Editing a nanobody against a type III effector

The target is a type III effector, or possibly one domain of it: MGLTQEEYLEELRSGARMRFEDLIELIDDDYDYTPASFTNGETENSVDENQGSAKLFCFAAIHQLTQLETLHCFGQYYQDVLSSPKSDSHANIRNFMTYGWEGLKFDSPVLSRK

The starting nanobody (VHH) is: QVQLVESVGGLVQPGDSLRLSCAASGPSFDTLNLAWFRQVPGKEREFVSHITTDGSTNYADSVEGRFTISRDSAKRTVYLQMNTLAPEDTAAYYCAAQPGIFRGSGPPSDYYSWGQGTLVTVSS

Computed backbone of the complex, before any changes:
């Protein structure tokens, strides 16, 4: 059994290093997932694209995480972005760093409470 | 987590008006879409009205023209003005919140904070 939602959020807010996969496992345990398209800054994501990011952003919005807390939820992928500032990889992370919550819109919720 | 508390409802006569309010405490009010739902015992919660972060509104067909949703950022409160009440409006009324990043109102499962509910009774 993985971390509970409260345990995950407690570790995140303490500044612990998070793993993307731990969050996805938690989300999949606690929520029903429905693919949705979304806009993130200058990127457009179809229902077939970047749905791990979709889950993460939806979870972070539900829990009203800050921009920085949300970036930490990406775990190792956020660290990759920080170490490659001139790369165009991980477009959703890079756009969220630039545009924050104001640049993010979903056509429908990706997560629903079980 | 935002906490939502509805005002006291009431017992009214057909044709009367009643205004419900719902106060939000906790994290930012301005980043939330807000909604009213209602429920008659034995039935599913029914959508009533929805207001986005930028003030766009949406209403169920059964209440459009009679009910008005509004929000006050300074008071961190959402309101439901209910005019021309009829016996079929009798229900427990709930305010609810969802993240403002969602464009649509959606079913109850799309809302992650709920008030305790308040009873509105329209006598016959």
């Amino acid at each position: 059994m993985g971390l509970t939602q409260e345990e995950y959020l407690e570790e995140l807010r303490s500044g612990a290093r998070m793993r993307f996969e731990d969050l996805i496992e938690l989300i999949d345990d606690d929520y029903d997932y429905t693919p949705a398209s979304f806009t993130n800054g200058e990127t457009e994501n179809s229902v077939d694209e970047n749905q791990g990011s979709a889950k993460l952003f939806c979870f972070a919005a539900i829990h009203q995480l800050t921009q920085l807390e949300t970036l930490h939820c990406f775990g190792q992928y956020y660290q990759d972005v920080l170490s490659s500032p001139k790369s165009d990889s991980h477009a959703n992370i890079r756009n969220f760093m630039t545009y924050g919550w104001e640049g993010l819109k979903f056509d429908s919720p990706v997560l629903s409470r079980k | 987590q935002v906490q939502l508390v509805e005002s006291v409802g009431g017992l009214v006569q057909p044709g009367d008006s009643l205004r419900l309010s719902c106060a939000a405490s906790g994290p930012s009010f301005d980043t939330l879409n807000l909604a009213w739902f209602r429920q008659v015992p034995g039935k599913e919660r029914e959508f009533v009205s929805h207001i986005t972060t930028d003030g766009s509104t949406n209403y169920a067909d059964s209440v459009e023209g009679r009910f008005t949703i509004s929000r006050d950022s300074a008071k961190r409160t959402v309101y439901l003005q209910m005019n021309t009440l009829a016996p079929e409006d009798t229900a427990a009324y709930y305010c609810a919140a969802q993240p403002g990043i969602f464009r649509g109102s959606g079913p109850p499962s799309d809302y992650y904070s709920w008030g305790q509910g308040t009873l509105v009774t329209v006598s016959s």

The site combines a helical patch of the target (Cys58, Ala61, Ile62) with a strand (Leu104 to Phe106) and the loop after it (Asp107 to Pro109). The binder's CDR3 makes most of the starting contacts, while CDR1 reaches target Gln64. Numbering runs sequentially along each chain, with no antibody scheme. All structures and binding outcomes here are computed predictions, not measurements.

1. Histidine in place of Phe102, with threonine in place of Arg103, is predicted to impair binding severely. Originally, Phe102 rests against target Cys58, Phe106 and Pro109, while Arg103 pairs backbones with target Phe106 and forms a salt bridge to target Asp107. The variant cannot be placed reliably, and neither edit can be blamed alone. The starting design remains the running best.

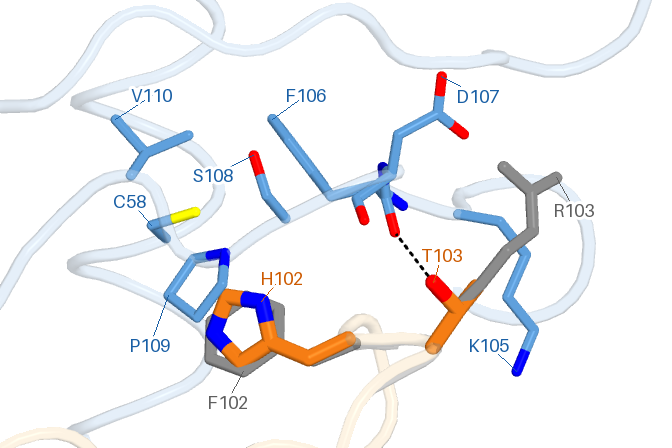
Histidine in place of Phe102 and threonine in place of Arg103 (old side chains gray, new orange), with target Cys58, Phe106, Asp107 and Pro109 in blue. Throughout, dashed lines are the polar contacts of just the one model drawn; only those that persist from model to model count as bonds in the text.

2. With serine in place of Thr52 and tryptophan in place of Asp110, the variant is expected to be a stronger binder. Asp110 touched target Pro109 and hydrogen-bonded to target Ser112, whereas tryptophan lies against target Ser108 and Pro109. Its broad ring plausibly suits this loop, and position 52 makes no lasting contact, but the edits are not tested separately. Both carry forward.

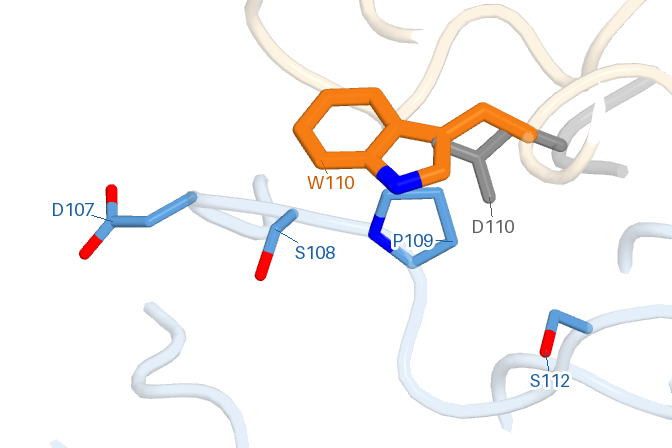
Tryptophan in place of Asp110, beside target Ser108, Pro109 and Ser112.

3. Alanine in place of Gly104, with arginine in place of Pro107, is predicted to be neutral. Neither position holds a contact before or after. Binder Phe102 gains packing with target Ser108 while binder Arg103 loses its backbone bond to target Phe106. The running best is unchanged.

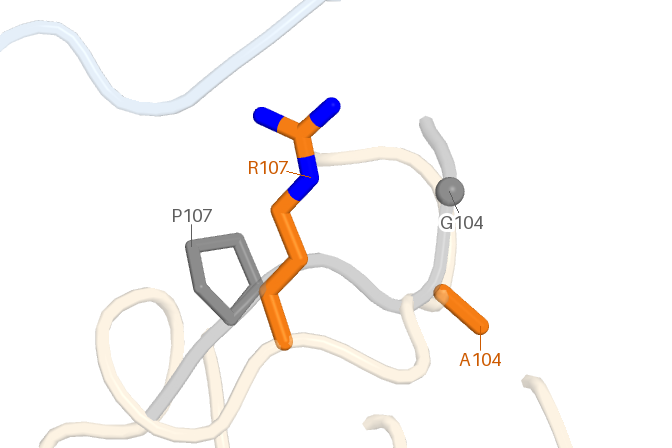
Alanine in place of Gly104 and arginine in place of Pro107, with no target residue near enough to draw.

4. Leucine in place of Arg103 and arginine in place of Pro107 rank about level with the running best and are not kept. Leucine gives up the salt bridge but packs against target Asp107 and preserves the backbone bond to target Phe106, suggesting the charge is dispensable. Binder Gly104 gains a backbone bond to target Asp107.

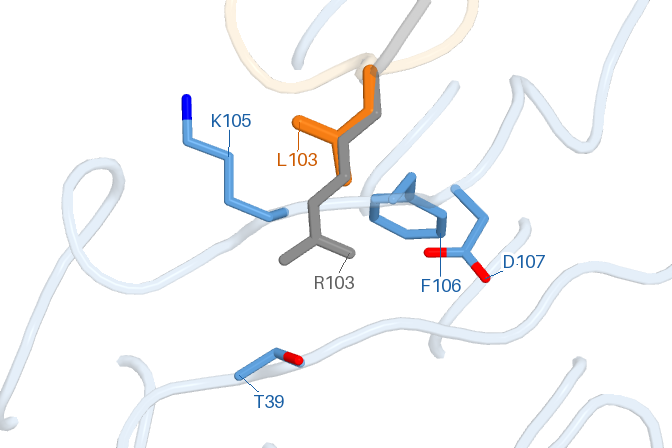
Leucine in place of Arg103, beside target Lys105, Phe106 and Asp107.

5. Lysine in place of Ser56 and tyrosine in place of Ser105 leave predicted binding about the same. Neither the old nor the new residues engage the target steadily, which fits the result. The running best stands.

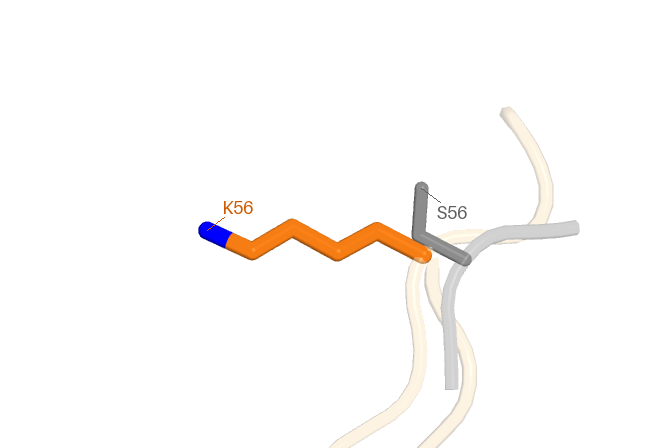
Lysine in place of Ser56, with no target residue near enough to draw.

6. Tryptophan in place of Phe102, with arginine in place of Ser109, is expected to give a weaker binder and is dropped. Tryptophan still meets target Cys58 and Pro109 but loses target Phe106, so the larger ring may fit less well. CDR1 also loses its hydrogen bonds to target Gln64. Either residue at 109 only grazes target Ser112.

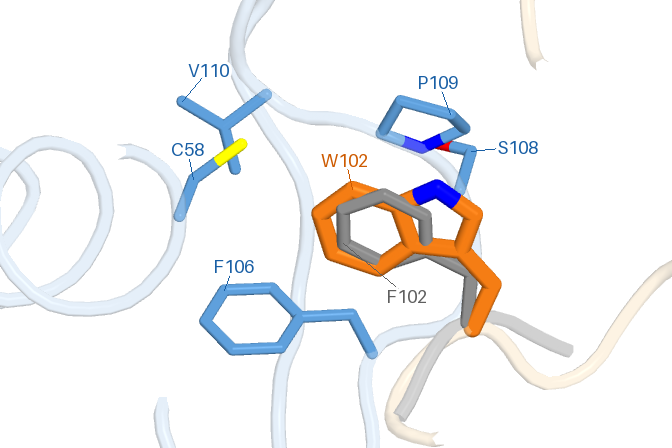
Tryptophan in place of Phe102, beside target Cys58, Phe106 and Pro109.

7. Histidine in place of Gly100 and leucine in place of Tyr112 are predicted to be strongly deleterious, and are discarded. Gly100 made a backbone hydrogen bond with target Lys105, and Tyr112 leaned on target Ile62 while bonding to the backbone of target Leu111. Histidine could crowd the loop and leucine lacks a hydroxyl, but without a dependable pose these remain guesses.

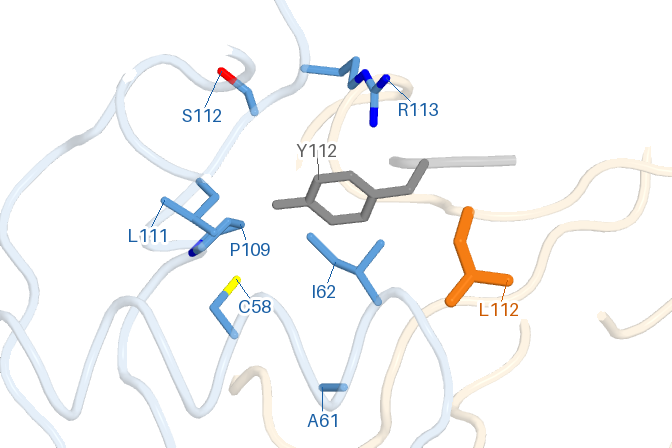
Leucine in place of Tyr112, beside target Ile62 and Leu111.

8. Alanine in place of Gly104, with tyrosine in place of Ser105, is predicted to improve binding. Where glycine had no lasting contact, alanine pairs backbones with target Asp107 and touches target Ser108. Tyr105 stays unengaged, and binder Ser109 gains a backbone bond to target Arg113. Each edit appeared earlier in a neutral variant, so the benefit may require both. Both join the running best.

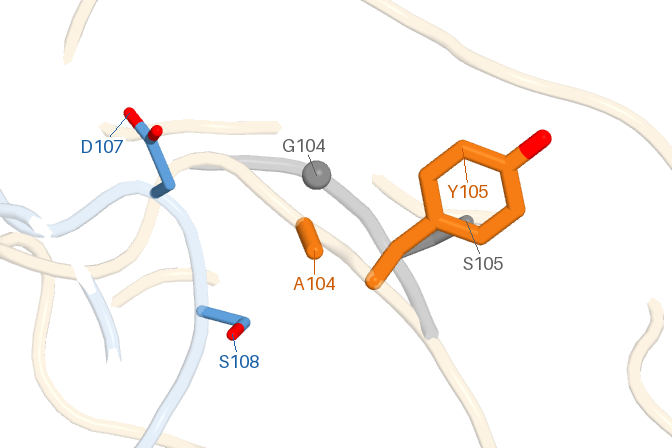
Alanine in place of Gly104 and tyrosine in place of Ser105, beside target Asp107 and Ser108.

9. Lysine in place of Ser56 and leucine in place of Arg103 are predicted to be neutral, leaving the running best as it is. Leucine again loses the salt bridge while keeping the backbone bond to target Phe106 and packing against target Lys105 and Asp107. Position 56 stays off the interface.

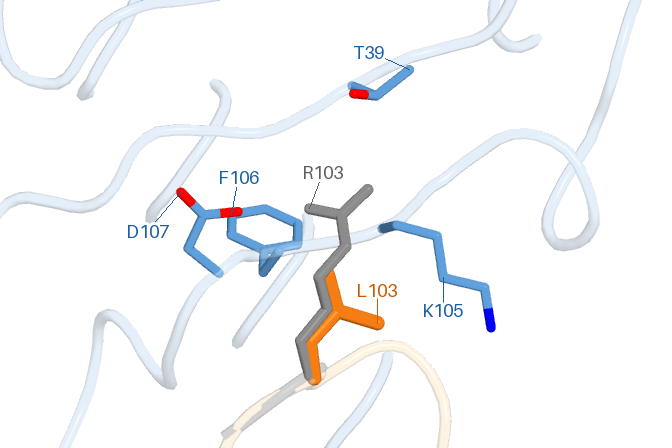
Leucine in place of Arg103, with target Thr39, Lys105, Phe106 and Asp107.

10. With lysine in place of Ser56 and arginine in place of Pro107, the variant ranks higher and becomes the running best. Neither position contacts the target steadily before or after, and binder Ser109 loses its backbone bond to target Arg113. The contacts do not explain this gain.

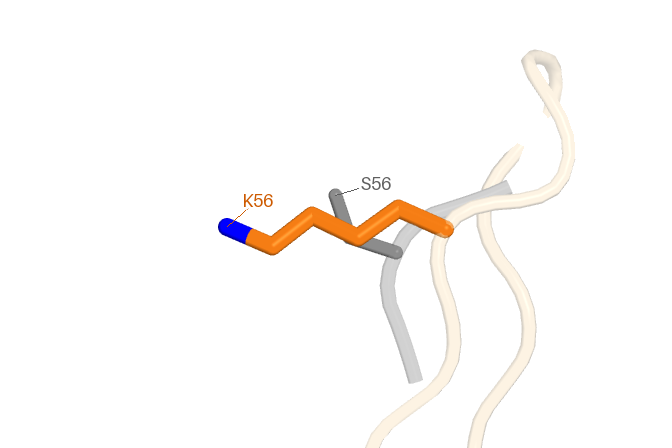
Lysine in place of Ser56, with no target residue close enough to show.

11. Serine in place of Pro27 and glutamine in place of Ser109 make little difference to predicted binding. Glancing contacts become firmer: serine hydrogen-bonds to target Gln64 and glutamine rests on target Ser112. However, binder Pro99 loses target Ile62, perhaps offsetting them. Neither edit is kept.

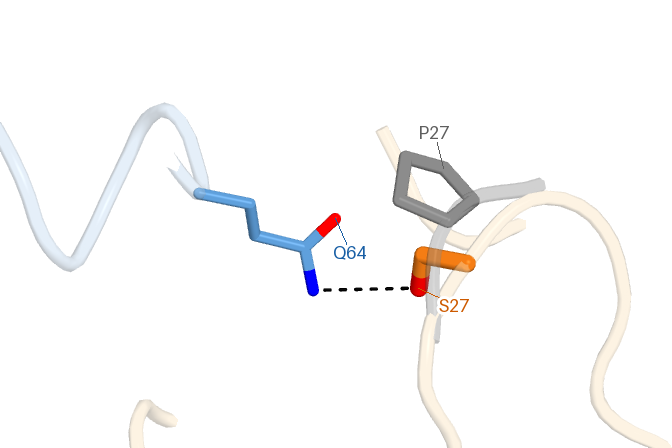
Serine in place of Pro27, beside target Gln64.

12. Serine in place of Gly100, with valine in place of Ala104, is expected to make a much weaker binder and is set aside. Serine retains the backbone bond with target Lys105. Valine touches target Pro109 but loses alanine's bond to target Asp107 and its contact with target Ser108. The branched side chain may displace the loop, though serine could also contribute.

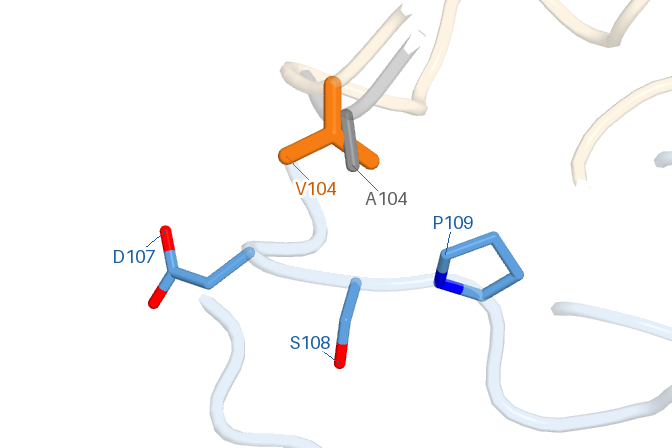
Valine in place of Ala104, beside target Asp107, Ser108 and Pro109.

13. Serine in place of Pro27 and phenylalanine in place of Ile101 rank far lower and are dropped. Serine again bonds to target Gln64, as it did in a neutral variant, so phenylalanine is the likelier cause. It meets the same target residues as isoleucine (Ala61, Trp101, Leu104, Phe106), but binder Pro99 loses target Ile62 and binder Gly100 loses target Lys105. The ring's bulk may lift its neighbours away.

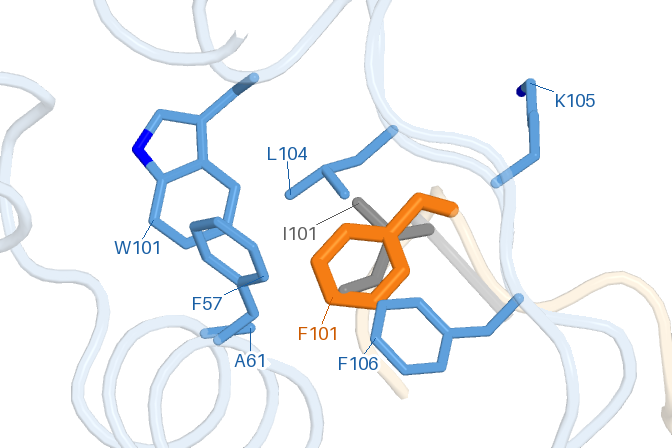
Phenylalanine in place of Ile101, among target Ala61, Trp101, Leu104 and Phe106.

14. Aspartate in place of Ala104, with histidine in place of Tyr112, is predicted to impair binding greatly and is not kept. Both positions retain their hydrogen bonds and even add packing, so the contacts offer no clear explanation. Repulsion between the new aspartate and target Asp107 is one possibility.

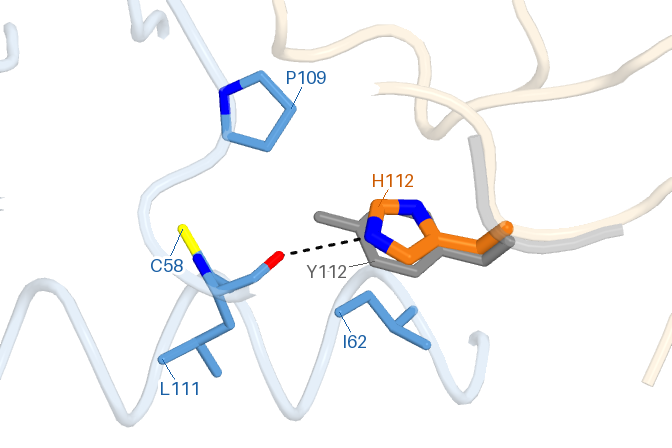
Histidine in place of Tyr112, beside target Ile62, Pro109 and Leu111.

15. Threonine in place of Ser28 and arginine in place of Pro99 are predicted to be deleterious, so the running best stands. Threonine turns a faint contact with target Gln64 into a hydrogen bond. Arginine keeps target Ala61 but trades target Ile62 for target Trp101 and a bond to the backbone of target Leu65. Binder Ile101 loses target Ala61, suggesting that disturbed nonpolar packing outweighs the new bonds.

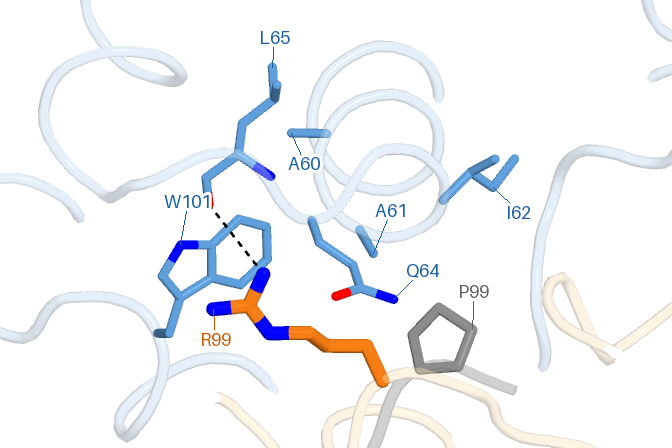
Arginine in place of Pro99, beside target Ala61, Ile62, Leu65 and Trp101.

16. With threonine in place of Pro27 and phenylalanine in place of Arg103, the variant ranks lower and is discarded. Position 27 still only brushes target Gln64. Phenylalanine keeps arginine's packing and backbone bond but loses the salt bridge to target Asp107. Leucine variants tolerated that loss, so ring shape or the threonine may be responsible.

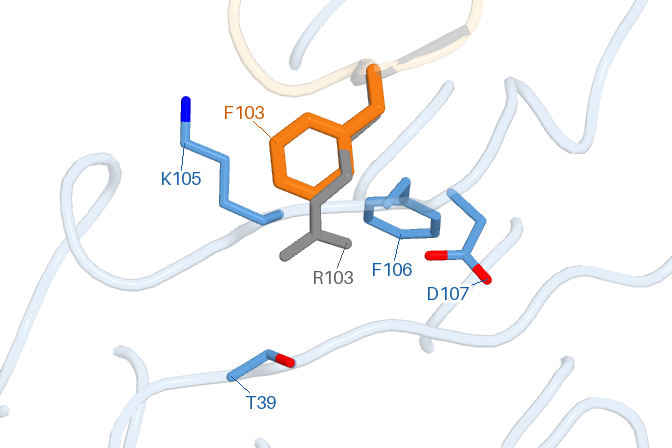
Phenylalanine in place of Arg103, beside target Lys105, Phe106 and Asp107.

The overall best is variant 10, which carries Ser52, Lys56, Ala104, Tyr105, Arg107 and Trp110 and is expected to be a much stronger binder than the start: QVQLVESVGGLVQPGDSLRLSCAASGPSFDTLNLAWFRQVPGKEREFVSHISTDGKTNYADSVEGRFTISRDSAKRTVYLQMNTLAPEDTAAYYCAAQPGIFRAYGRPSWYYSWGQGTLVTVSS

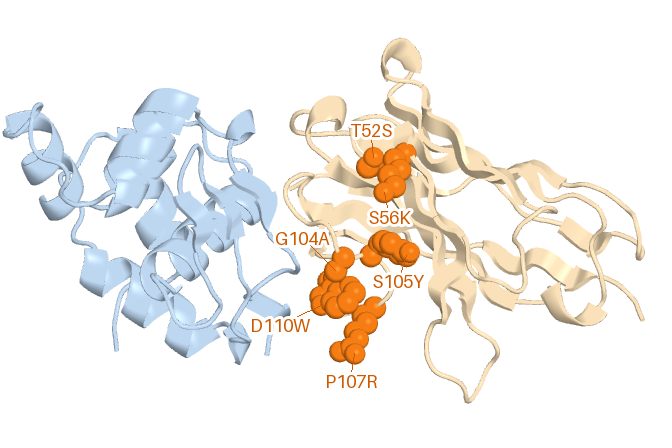
The final complex, with the target pale blue, the binder pale orange and the side chains that differ from the start as orange spheres.

The predictions favor a CDR3 that bonds through its backbone along target Lys105 to Asp107 and sets nonpolar side chains against the neighbouring helix. Binder Pro99, Ile101 and Phe102 supply that packing, and variants with larger residues there rank lower. Binder Tyr112 adds a ring against target Ile62 and a hydrogen bond to the backbone of target Leu111, while a broad aromatic at binder position 110 appears to suit target Pro109.

They also favor small residues in the binder's loop, with glycine at 100 and alanine at 104, the latter alongside Tyr105. Binder position 103 accepts arginine or leucine, both of which keep the backbone pairing. Because every edit came in a pair, the cautions are inferences: avoid extra bulk at binder positions 99 to 102, a branched or acidic residue at 104, and replacing Tyr112. Added hydrogen bonds to target Gln64 bring no predicted gain in these variants.